# Tuning a minibinder against a polymer-forming cytoskeletal protein

The starting design is a 74-residue minibinder built from helices and strands, and the model cannot settle on how it sits against its target, a polymer-forming cytoskeletal protein. All structures and binding effects here come from structure prediction, not laboratory tests.

Target sequence: MIRERQNDQGPGDAVISIIAPGMTVVGNCESDGTIRVEGSVSGSIKAGKAVVVGKKGLVSGEIFTQDAVISGRVEGSLLAASRLELKSTARIEGEVRTRRMQLEEGAVLNGTVEMGAEATKGTQPKEGASTLGRQPSSTKPSPEGTAT

Starting binder: MRRRLEFSSKYRRVVEGLRRRFRVEAARYEPGSIYLWFNVSAAELNRILDYADELARRFGMGFLRFDIQFLGHN

This is the structural model for those sequences.
């Protein structure tokens, strides 16, 4: 009872969120745990531990995670900071950034791949990394800044 | 300019190292990128990617960027 909500809370509460077959999401999905996609997502997915795209899953947009296991289709960009595995039915088109990757026979990959210890550096799953607001934020202070 | 020359040299060495051990169908060098085309099995592609990563570390490169077109063998 000391801990309030463990539901959508802190990193460390590993959960699995599932986008079921036949479901369509247009927007952003975010979890500190694992997100499994068996339906369709158009937008971004940020998972603190893993993203699993099932054989019938489709993601159009961006994926940001530590580990990714792809059996379905991903179009856009995929950042798996630790590891990416493409299963035999996987189809990826676009950009991939990962520390390491492996493919099974039958997988299809077409596009740019950056692989290595610094491949995911500088790209962060801030928040909607999509085309959304690139706001400069740094300047704040308002006008004259100043701080003092 | 000078940075481009140095970058191209490291990428060339990576491609040469790969071609010494694997069948690389085509390769092009561009600033910041290597375009590679493979006609190999997934098992061999995995070995190619692992060796390329090792070469990149040996040559002091933090990552490698590829343009890959891999269509699977089935």
């Amino acid at each position: 009872m000391i801990r309030e909500r463990q539901n959508d809370q802190g990193p460390g509460d590993a959960v699995i969120s599932i986008i079921a077959p036949g479901m369509t999401v247009v927007g952003n999905c975010e979890s500190d745990g694992t997100i499994r996609v068996e339906g369709s997502v158009s937008g971004s997915i940020k998972a603190g531990k893993a993203v699993v795209v099932g054989k019938k899953g489709l993601v159009s947009g961006e994926i940001f995670t530590q580990d990714a296991v792809i059996s379905g289709r991903v179009e856009g960009s995929l950042l798996a900071a630790s590891r990416l595995e493409l299963k035999s039915t996987a189809r990826i088109e676009g950009e991939v950034r990962t520390r390491r990757m492996q493919l099974e026979e039958g997988a299809v990959l077409n596009g740019t791949v950056e692989m290595g210890a610094e491949a995911t550096k500088g790209t962060q799953p801030k928040e909607g990394a999509s085309t959304l607001g690139r706001q400069p934020s740094s300047t704040k202070p308002s006008p004259e800044g100043t701080a003092t | 300019m000078r940075r481009r020359l140095e970058f191209s040299s490291k990428y060339r060495r990576v491609v040469e190292g790969l071609r010494r051990r694997f069948r690389v169908e085509a390769a092009r060098y561009e600033p910041g990128s290597i375009y590679l085309w493979f006609n190999v099995s997934a098992a061999e592609l995995n070995r190619i990617l692992d060796y390329a990563d090792e070469l990149a570390r040996r040559f002091g490169m933090g990552f490698l960027r590829f343009d890959i077109q891999f269509l699977g063998h089935n």

Changed residues always belong to the binder. Each trial builds on, and is compared with, the current lead, initially the starting design.

## Trial 1

Asn46 to Lys alters helix 2, while Leu64 to Glu, Arg65 to Asp and Asp67 to Asn alter strand 4. None has a known target contact. With these changes, the target is predicted to find the binder a looser partner. Placement stays uncertain, though glutamate and aspartate are generally poorer strand formers than the residues they replace.

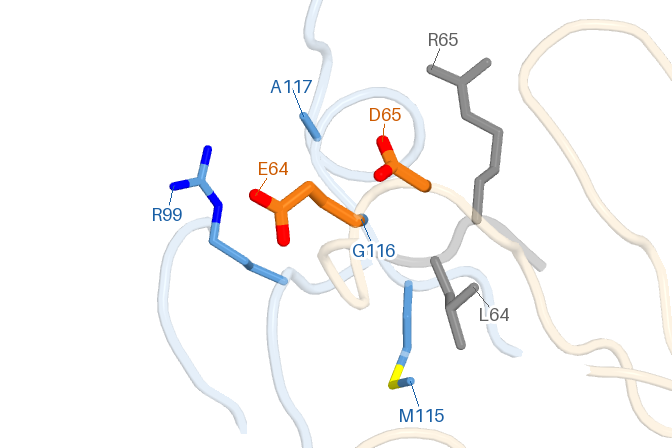
Leu64 to Glu and Arg65 to Asp near target Arg99 and Met115 to Ala117, with the old binder overlaid (old side chains gray, new orange, target blue). Here and below, any dashes link polar atoms that lie close in one sampled model; the text counts only contacts that most of the models share.

## Trial 2

Ala42 to Ser and Leu45 to Met both fall in helix 2, whose partners are undefined. Predicted affinity declines from the current lead. No reliable pose emerges to explain why.

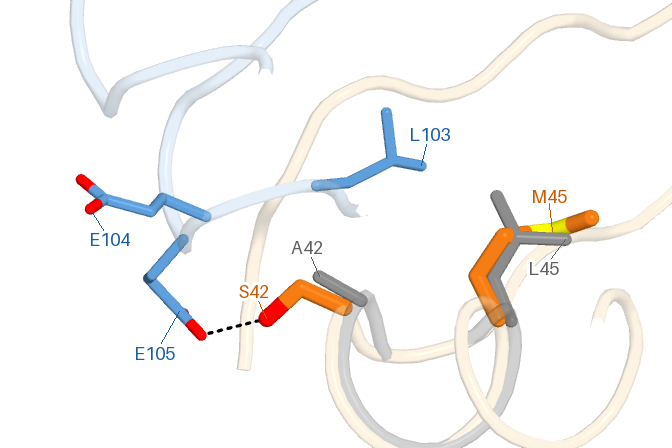
Ala42 to Ser and Leu45 to Met near target Leu103, Glu104 and Glu105, with the old binder overlaid.

## Trial 3

Gly62 to Asp and Gly72 to Asn add side chains at loop positions with no established contacts. Binding is expected to go down. The binder remains unplaced, and these loops may need backbone angles that glycine reaches most easily.

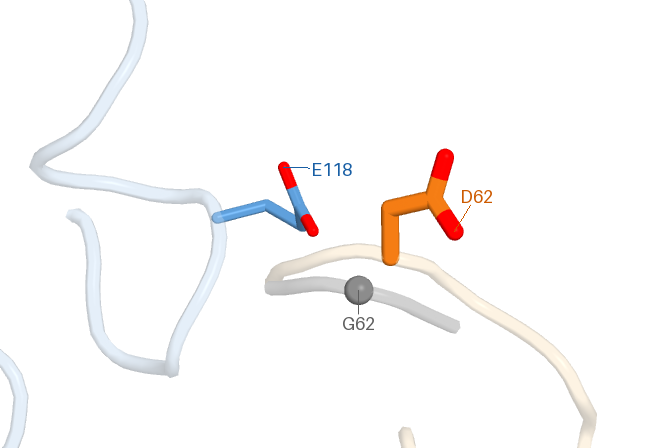
Gly62 to Asp beside target Glu118.

## Trial 4

Ala42 to Phe enlarges a helix 2 residue, and Phe63 to Tyr and Phe66 to Tyr add hydroxyls just before and within strand 4. Their surroundings on the target are unknown. The model makes this binder a looser partner, again without a dependable pose that could point to a cause.

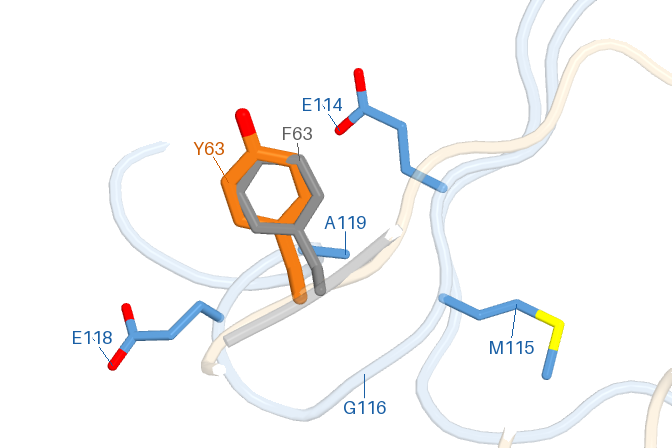
Phe63 to Tyr near target Glu114, Glu118 and Ala119.

## Trial 5

Leu45 to Met and Phe63 to Met put flexible hydrophobic side chains at two positions without assigned contacts. Computed affinity shows no real departure from the current lead. Docking is still unresolved, and the starting design stays in place.

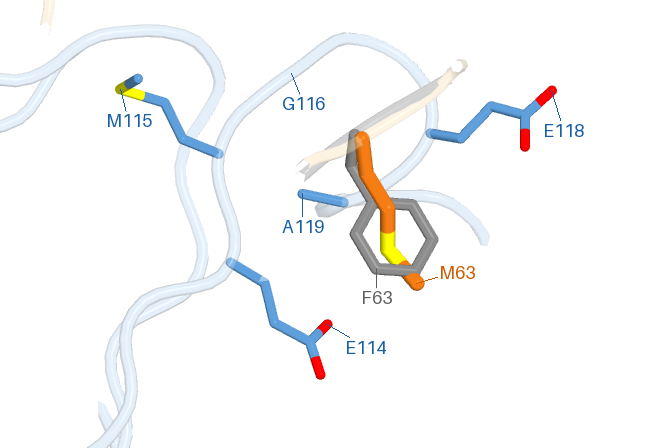
Phe63 to Met near target Glu114, Glu118 and Ala119, with the old binder overlaid.

## Trial 6

Lys10 to Arg changes a loop, and Ala56 to Arg lengthens a helix 2 side chain. Neither old residue has a known partner. Binding is predicted to go up, and this becomes the current lead.

The binder now has a defined pose, with Arg56 resting against target Gly116 and Arg10 making no lasting contact. A long side chain can plausibly reach the backbone that glycine leaves exposed, although the two changes are not tested apart.

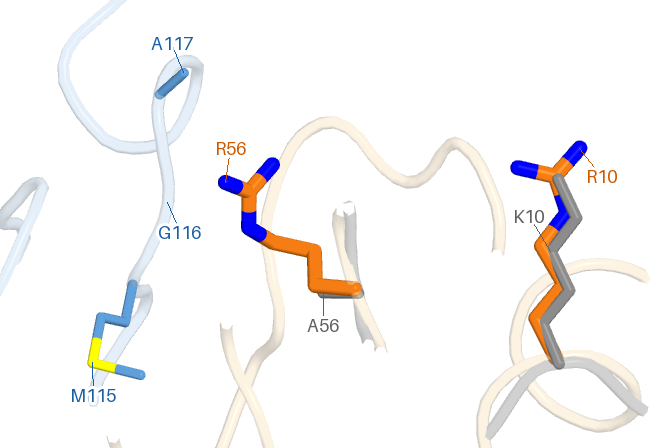
Ala56 to Arg and Lys10 to Arg, with target Met115 to Ala117 and the old binder overlaid.

## Trial 7

The changes are Gly62 to Gln and Arg65 to Phe. Gly62 makes backbone hydrogen bonds with target Ala117 and Glu118, while Arg65 lies against target Thr112 and forms a salt bridge with Glu114. The target is predicted to find this a much looser partner. The pose dissolves, perhaps because phenylalanine cannot pair with a carboxylate or because glutamine strains the loop.

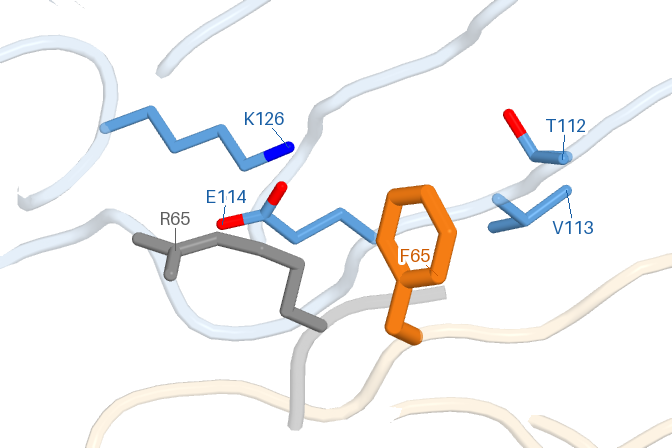
Arg65 to Phe near target Thr112, Val113 and Glu114.

## Trial 8

This trial combines Arg56 to His, Phe66 to Tyr and Phe70 to Tyr. Arg56 touches target Gly116. Phe66 contacts target Val113 and Met115, Phe70 contacts target Leu103 and Ala107, and both pair with the target's backbone. Predicted affinity falls steeply, and the placement becomes unreliable. Hydroxyls may be costly on these greasy surfaces, and histidine lacks arginine's reach.

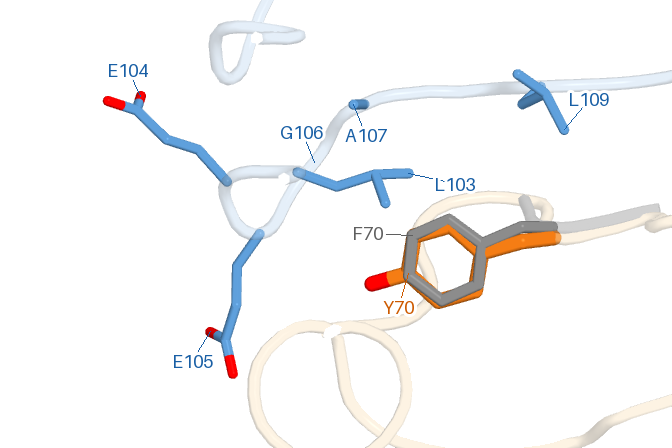
Phe70 to Tyr near target Leu103, Ala107 and Leu109.

## Trial 9

Leu45 to Lys and Phe70 to Met replace residues that both contact target Leu103. They come with Leu71 to Met, at a position grazing target Ala107 and Val108, and His73 to Asn, at one with no regular contact. Binding is computed to drop sharply, leaving no clear pose. Adding a charge and removing a ring probably spoils the hydrophobic cover over Leu103.

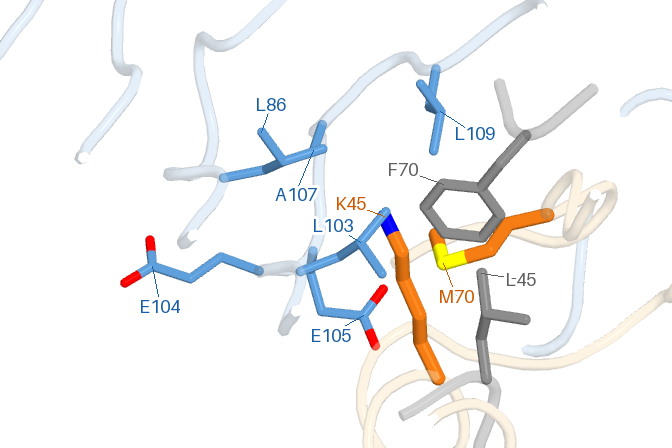
Phe70 to Met and Leu45 to Lys near target Leu103 and Leu109, overlaid on the earlier pose.

## Trial 10

Ser41 to Asp and Gly62 to Asp make two loops more acidic. Ser41 brushes target Glu105, and Gly62 bonds to the backbone of target Ala117 and Glu118. The modelled binder is a far looser partner and loses its pose. Each aspartate would sit near a target glutamate, so repulsion is plausible, as is a need for glycine at 62.

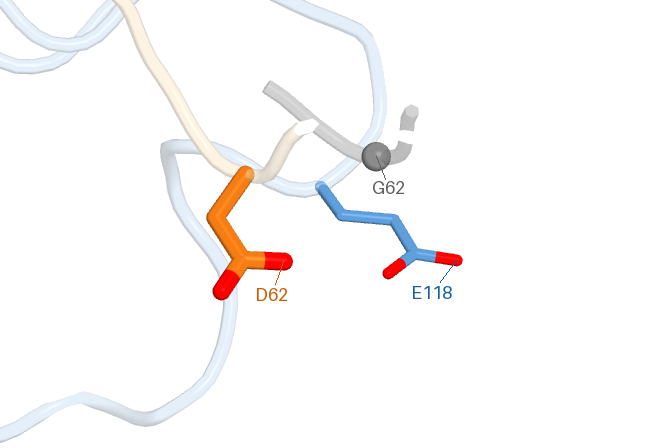
Gly62 to Asp beside target Glu118, overlaid on the earlier pose.

## Trial 11

Here the changes are Ser41 to Lys, Phe70 to Tyr and His73 to Gln. Ser41 skims target Glu105, Phe70 lies on target Leu103 and Ala107, and His73 has no stable partner. Expected affinity declines, and the pose shifts.

Lys41 gains no salt bridge, Gln73 stays free, and Tyr70 keeps the old contacts, including the backbone bond to target Leu109. These contacts do not explain the loss.

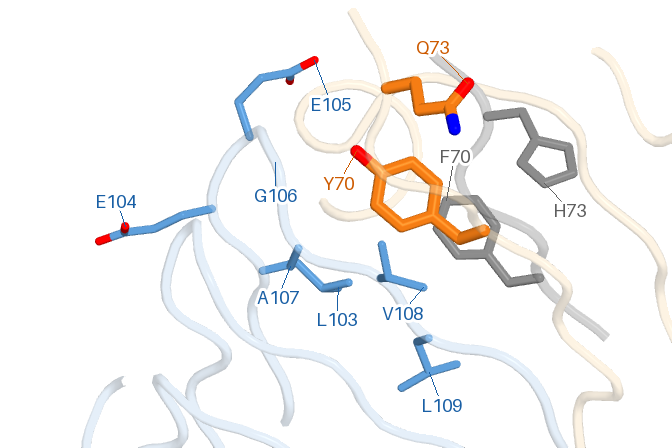
Phe70 to Tyr and His73 to Gln, with target Leu103 to Leu109.

## Trial 12

Arg57 to Pro changes a helix 2 residue with no persistent contact, and Asp67 to Lys replaces one that hydrogen bonds to target Thr112. Binding is predicted to go down a long way, with no trustworthy pose left. Proline, which lacks the amide hydrogen a helix relies on, is the likelier cause.

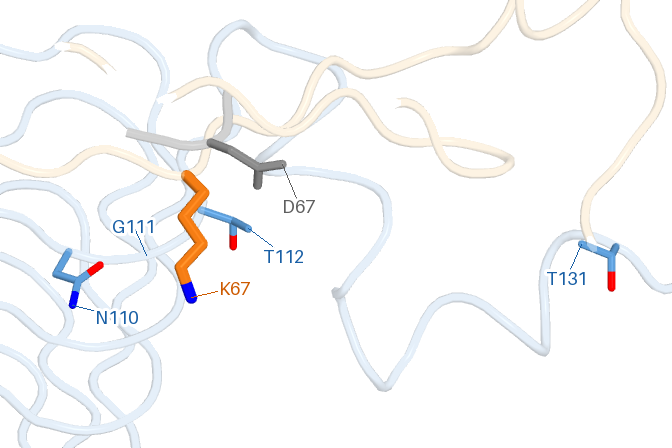
Asp67 to Lys near target Asn110, Gly111 and Thr112.

## Trial 13

Leu49 to Phe alters a helix 2 residue touching target Met101 and Met115. Alongside it come Arg57 to Ile, outside the interface, and Asp67 to Lys, at the hydrogen bond to target Thr112. The target is predicted to find this a tighter partner, making it the current lead.

Phe49 keeps both methionines and also reaches target Leu103, suggesting that the ring fills this hydrophobic patch better, though it is not tested alone. Ile57 makes no steady contact, and Lys67 only grazes target Gly111 and Thr112. Lysine is evidently tolerable here, which strengthens the case against proline in trial 12.

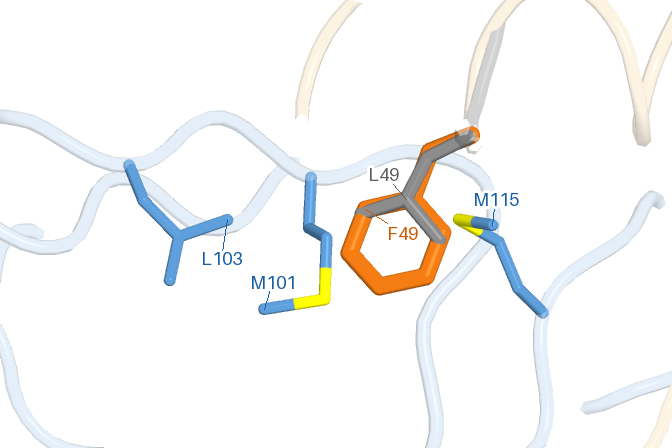
Leu49 to Phe with target Met101, Leu103 and Met115.

## Trial 14

Val40 to Ala shortens a strand 3 residue without regular target contact. Phe63 to Tyr modifies a ring lying against target Glu114, Glu118 and Ala119. Computed affinity declines heavily, and the pose is lost. Val40 may support the binder's own fold, but this pair cannot separate that from any effect of tyrosine.

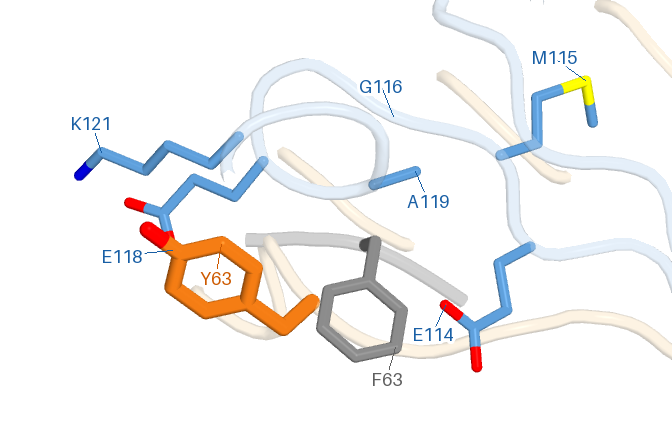
Phe63 to Tyr near target Glu114, Glu118 and Ala119, overlaid on the earlier pose.

## Trial 15

The changes are Leu5 to Lys, Arg56 to Ala, Phe63 to Gly and Ile68 to Lys. Leu5 lies outside the interface, Arg56 meets target Gly116, and Phe63 meets target Glu114, Glu118 and Ala119. Ile68 contacts target Leu109 and Val113 and pairs with the backbone of Gly111.

Binding is expected to plunge. No firm placement survives, probably because two contacting side chains are stripped away while two hydrophobic ones become charged.

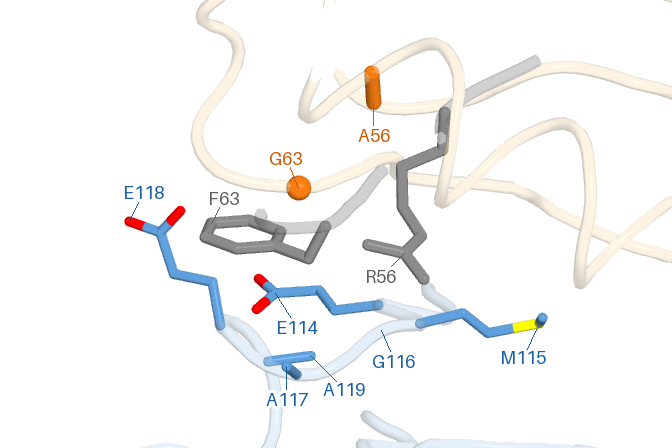
Phe63 to Gly and Arg56 to Ala near target Glu114 to Ala119.

## Trial 16

Arg3 to Phe in strand 1, Glu30 to Gly in a loop and Ser33 to Ala in strand 3 affect residues with no lasting target contact. Phe63 to Tyr revisits the ring against target Glu114, Glu118 and Ala119. The model makes this a much tighter partner, and it becomes the current lead.

Tyr63 keeps the same neighbors, and the other three remain off the interface. Elsewhere, binder Met1 meets target Glu105, binder Asp50 forms a salt bridge with target Arg100, and binder Gln69 settles against target Asn110. Binder Ala42 and Ile68 let go of target Leu103 and Val113, respectively.

The distant changes may adjust the fold and so reseat the binder. Tyrosine also appears in two losing trials, so it cannot simply take the credit.

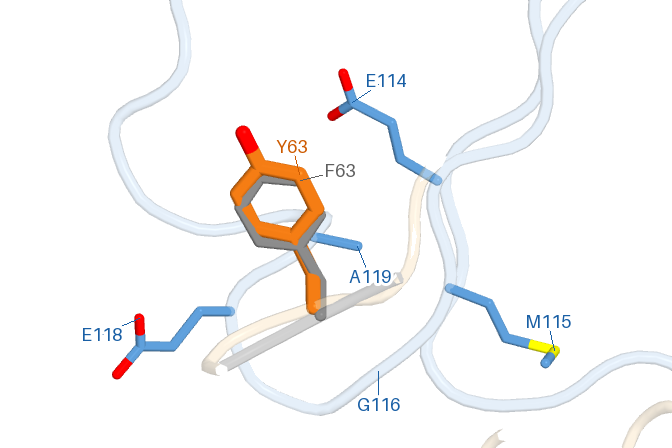
Phe63 to Tyr with target Glu114, Glu118 and Ala119.

## Trial 17

This trial makes Asp53 to Val, Tyr63 to Phe, Leu64 to Phe and Phe70 to Leu. Helical Asp53 lightly touches target Arg99, Met115 and Gly116. Tyr63 lies against target Glu114, Glu118 and Ala119, Leu64 pairs with the backbone of target Met115, and Phe70 covers target Leu103, Val108 and Leu109. Predicted affinity shows a large decline.

Positions 63 and 64 keep their contacts, and binder Val53 and Phe66 now press on target Met115. However, Leu70 loses target Leu103 and Leu109, and binder Gln69 no longer rests on target Asn110. The smaller side chain at 70 may leave that end underfilled.

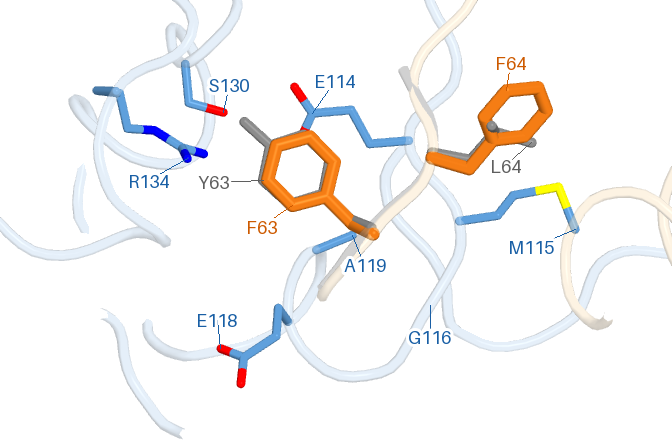
Tyr63 to Phe and Leu64 to Phe near target Glu114, Met115 and Glu118, with the old binder overlaid.

## Trial 18

The changes are Leu45 to Lys, Phe49 to Trp and Leu64 to Met. Leu45 touches target Leu103, Phe49 spans target Met101, Leu103 and Met115, and Leu64 bonds to the backbone of Met115. Binding is predicted to go down sharply.

Lys45 trades its packing for a hydrogen bond to the backbone of target Leu103. Trp49 adds one to the backbone of target Met101, and Met64 and binder Phe66 gain methionine contacts. Yet binder Ala42 loses target Glu104 and Glu105, and the salt bridge from binder Asp50 to target Arg100 breaks. Extra bulk or charge seems to displace helix 2, outweighing the new bonds.

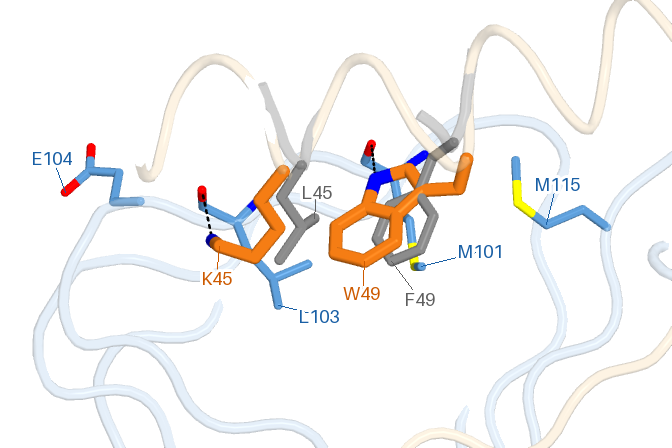
Phe49 to Trp and Leu45 to Lys with target Met101, Leu103 and Met115.

## Trial 19

Met1 to Leu and Asn46 to Phe come with Tyr63 to Ser and Arg65 to Lys. Met1 touches target Glu105, and Asn46 contacts target Gln102 and hydrogen bonds to the backbone of Leu103. Tyr63 and Arg65 both meet target Glu114, the arginine through a salt bridge. The target is predicted to find this a far looser partner.

Ser63 gains a hydrogen bond to target Glu114, but Lys65 loses the salt bridge despite keeping its charge. Leu1 comes away, and Phe46 cannot donate asparagine's hydrogen bond. Binder Ala42 and Leu45 also lose their contacts, suggesting that helix 2 has slipped.

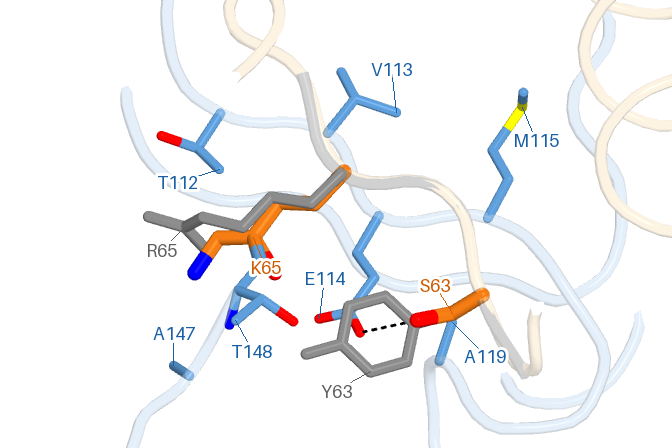
Tyr63 to Ser and Arg65 to Lys near target Thr112, Glu114 and Ala119.

## The best design

The trial 16 design is best overall, with a confidently modelled interface and much stronger predicted binding than the start. It carries Lys10 to Arg and Ala56 to Arg from trial 6, Leu49 to Phe, Arg57 to Ile and Asp67 to Lys from trial 13, and all four changes from trial 16.

Final binder: MRFRLEFSSRYRRVVEGLRRRFRVEAARYGPGAIYLWFNVSAAELNRIFDYADELRIRFGMGYLRFKIQFLGHN

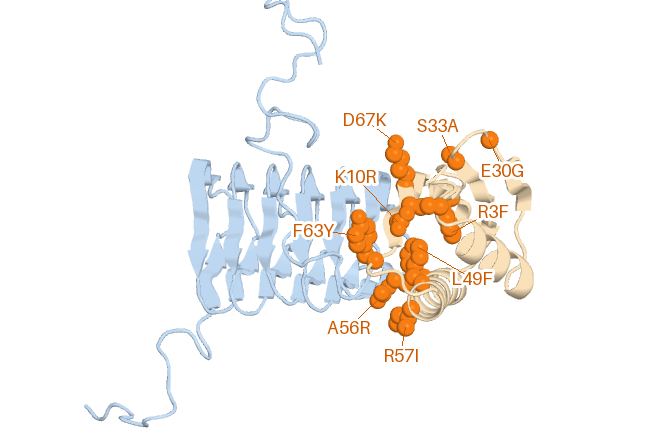
The final complex, with the target pale blue, the binder pale orange and side chains that differ from the start as orange spheres.

## What this target wants

The predictions favor a strand paired along the target's edge, with binder Leu64, Phe66 and Ile68 bonding to the backbones of target Met115, Val113 and Gly111. Binder Gly62 extends that pairing to target Glu118. They also favor hydrophobic cover for target Met101, Leu103, Leu109, Val113 and Met115, supplied by binder Leu45, Phe49, Phe66, Ile68 and Phe70.

Around this core, the favored polar pairs are binder Arg65 with target Glu114, binder Asp50 with target Arg100, binder Asn46 with the backbone of target Leu103, and binder Gln69 with target Asn110. An arginine at 56 reaches target Gly116, and an aromatic ring at 63 suits the surface by target Glu114 and Glu118.

Most changes come in groups, so individual verdicts are tentative. Still, the predictions weigh against lysine at 45 or 68, proline in helix 2, acids near the target's glutamates, and replacing Gly62, Arg65 or Phe70.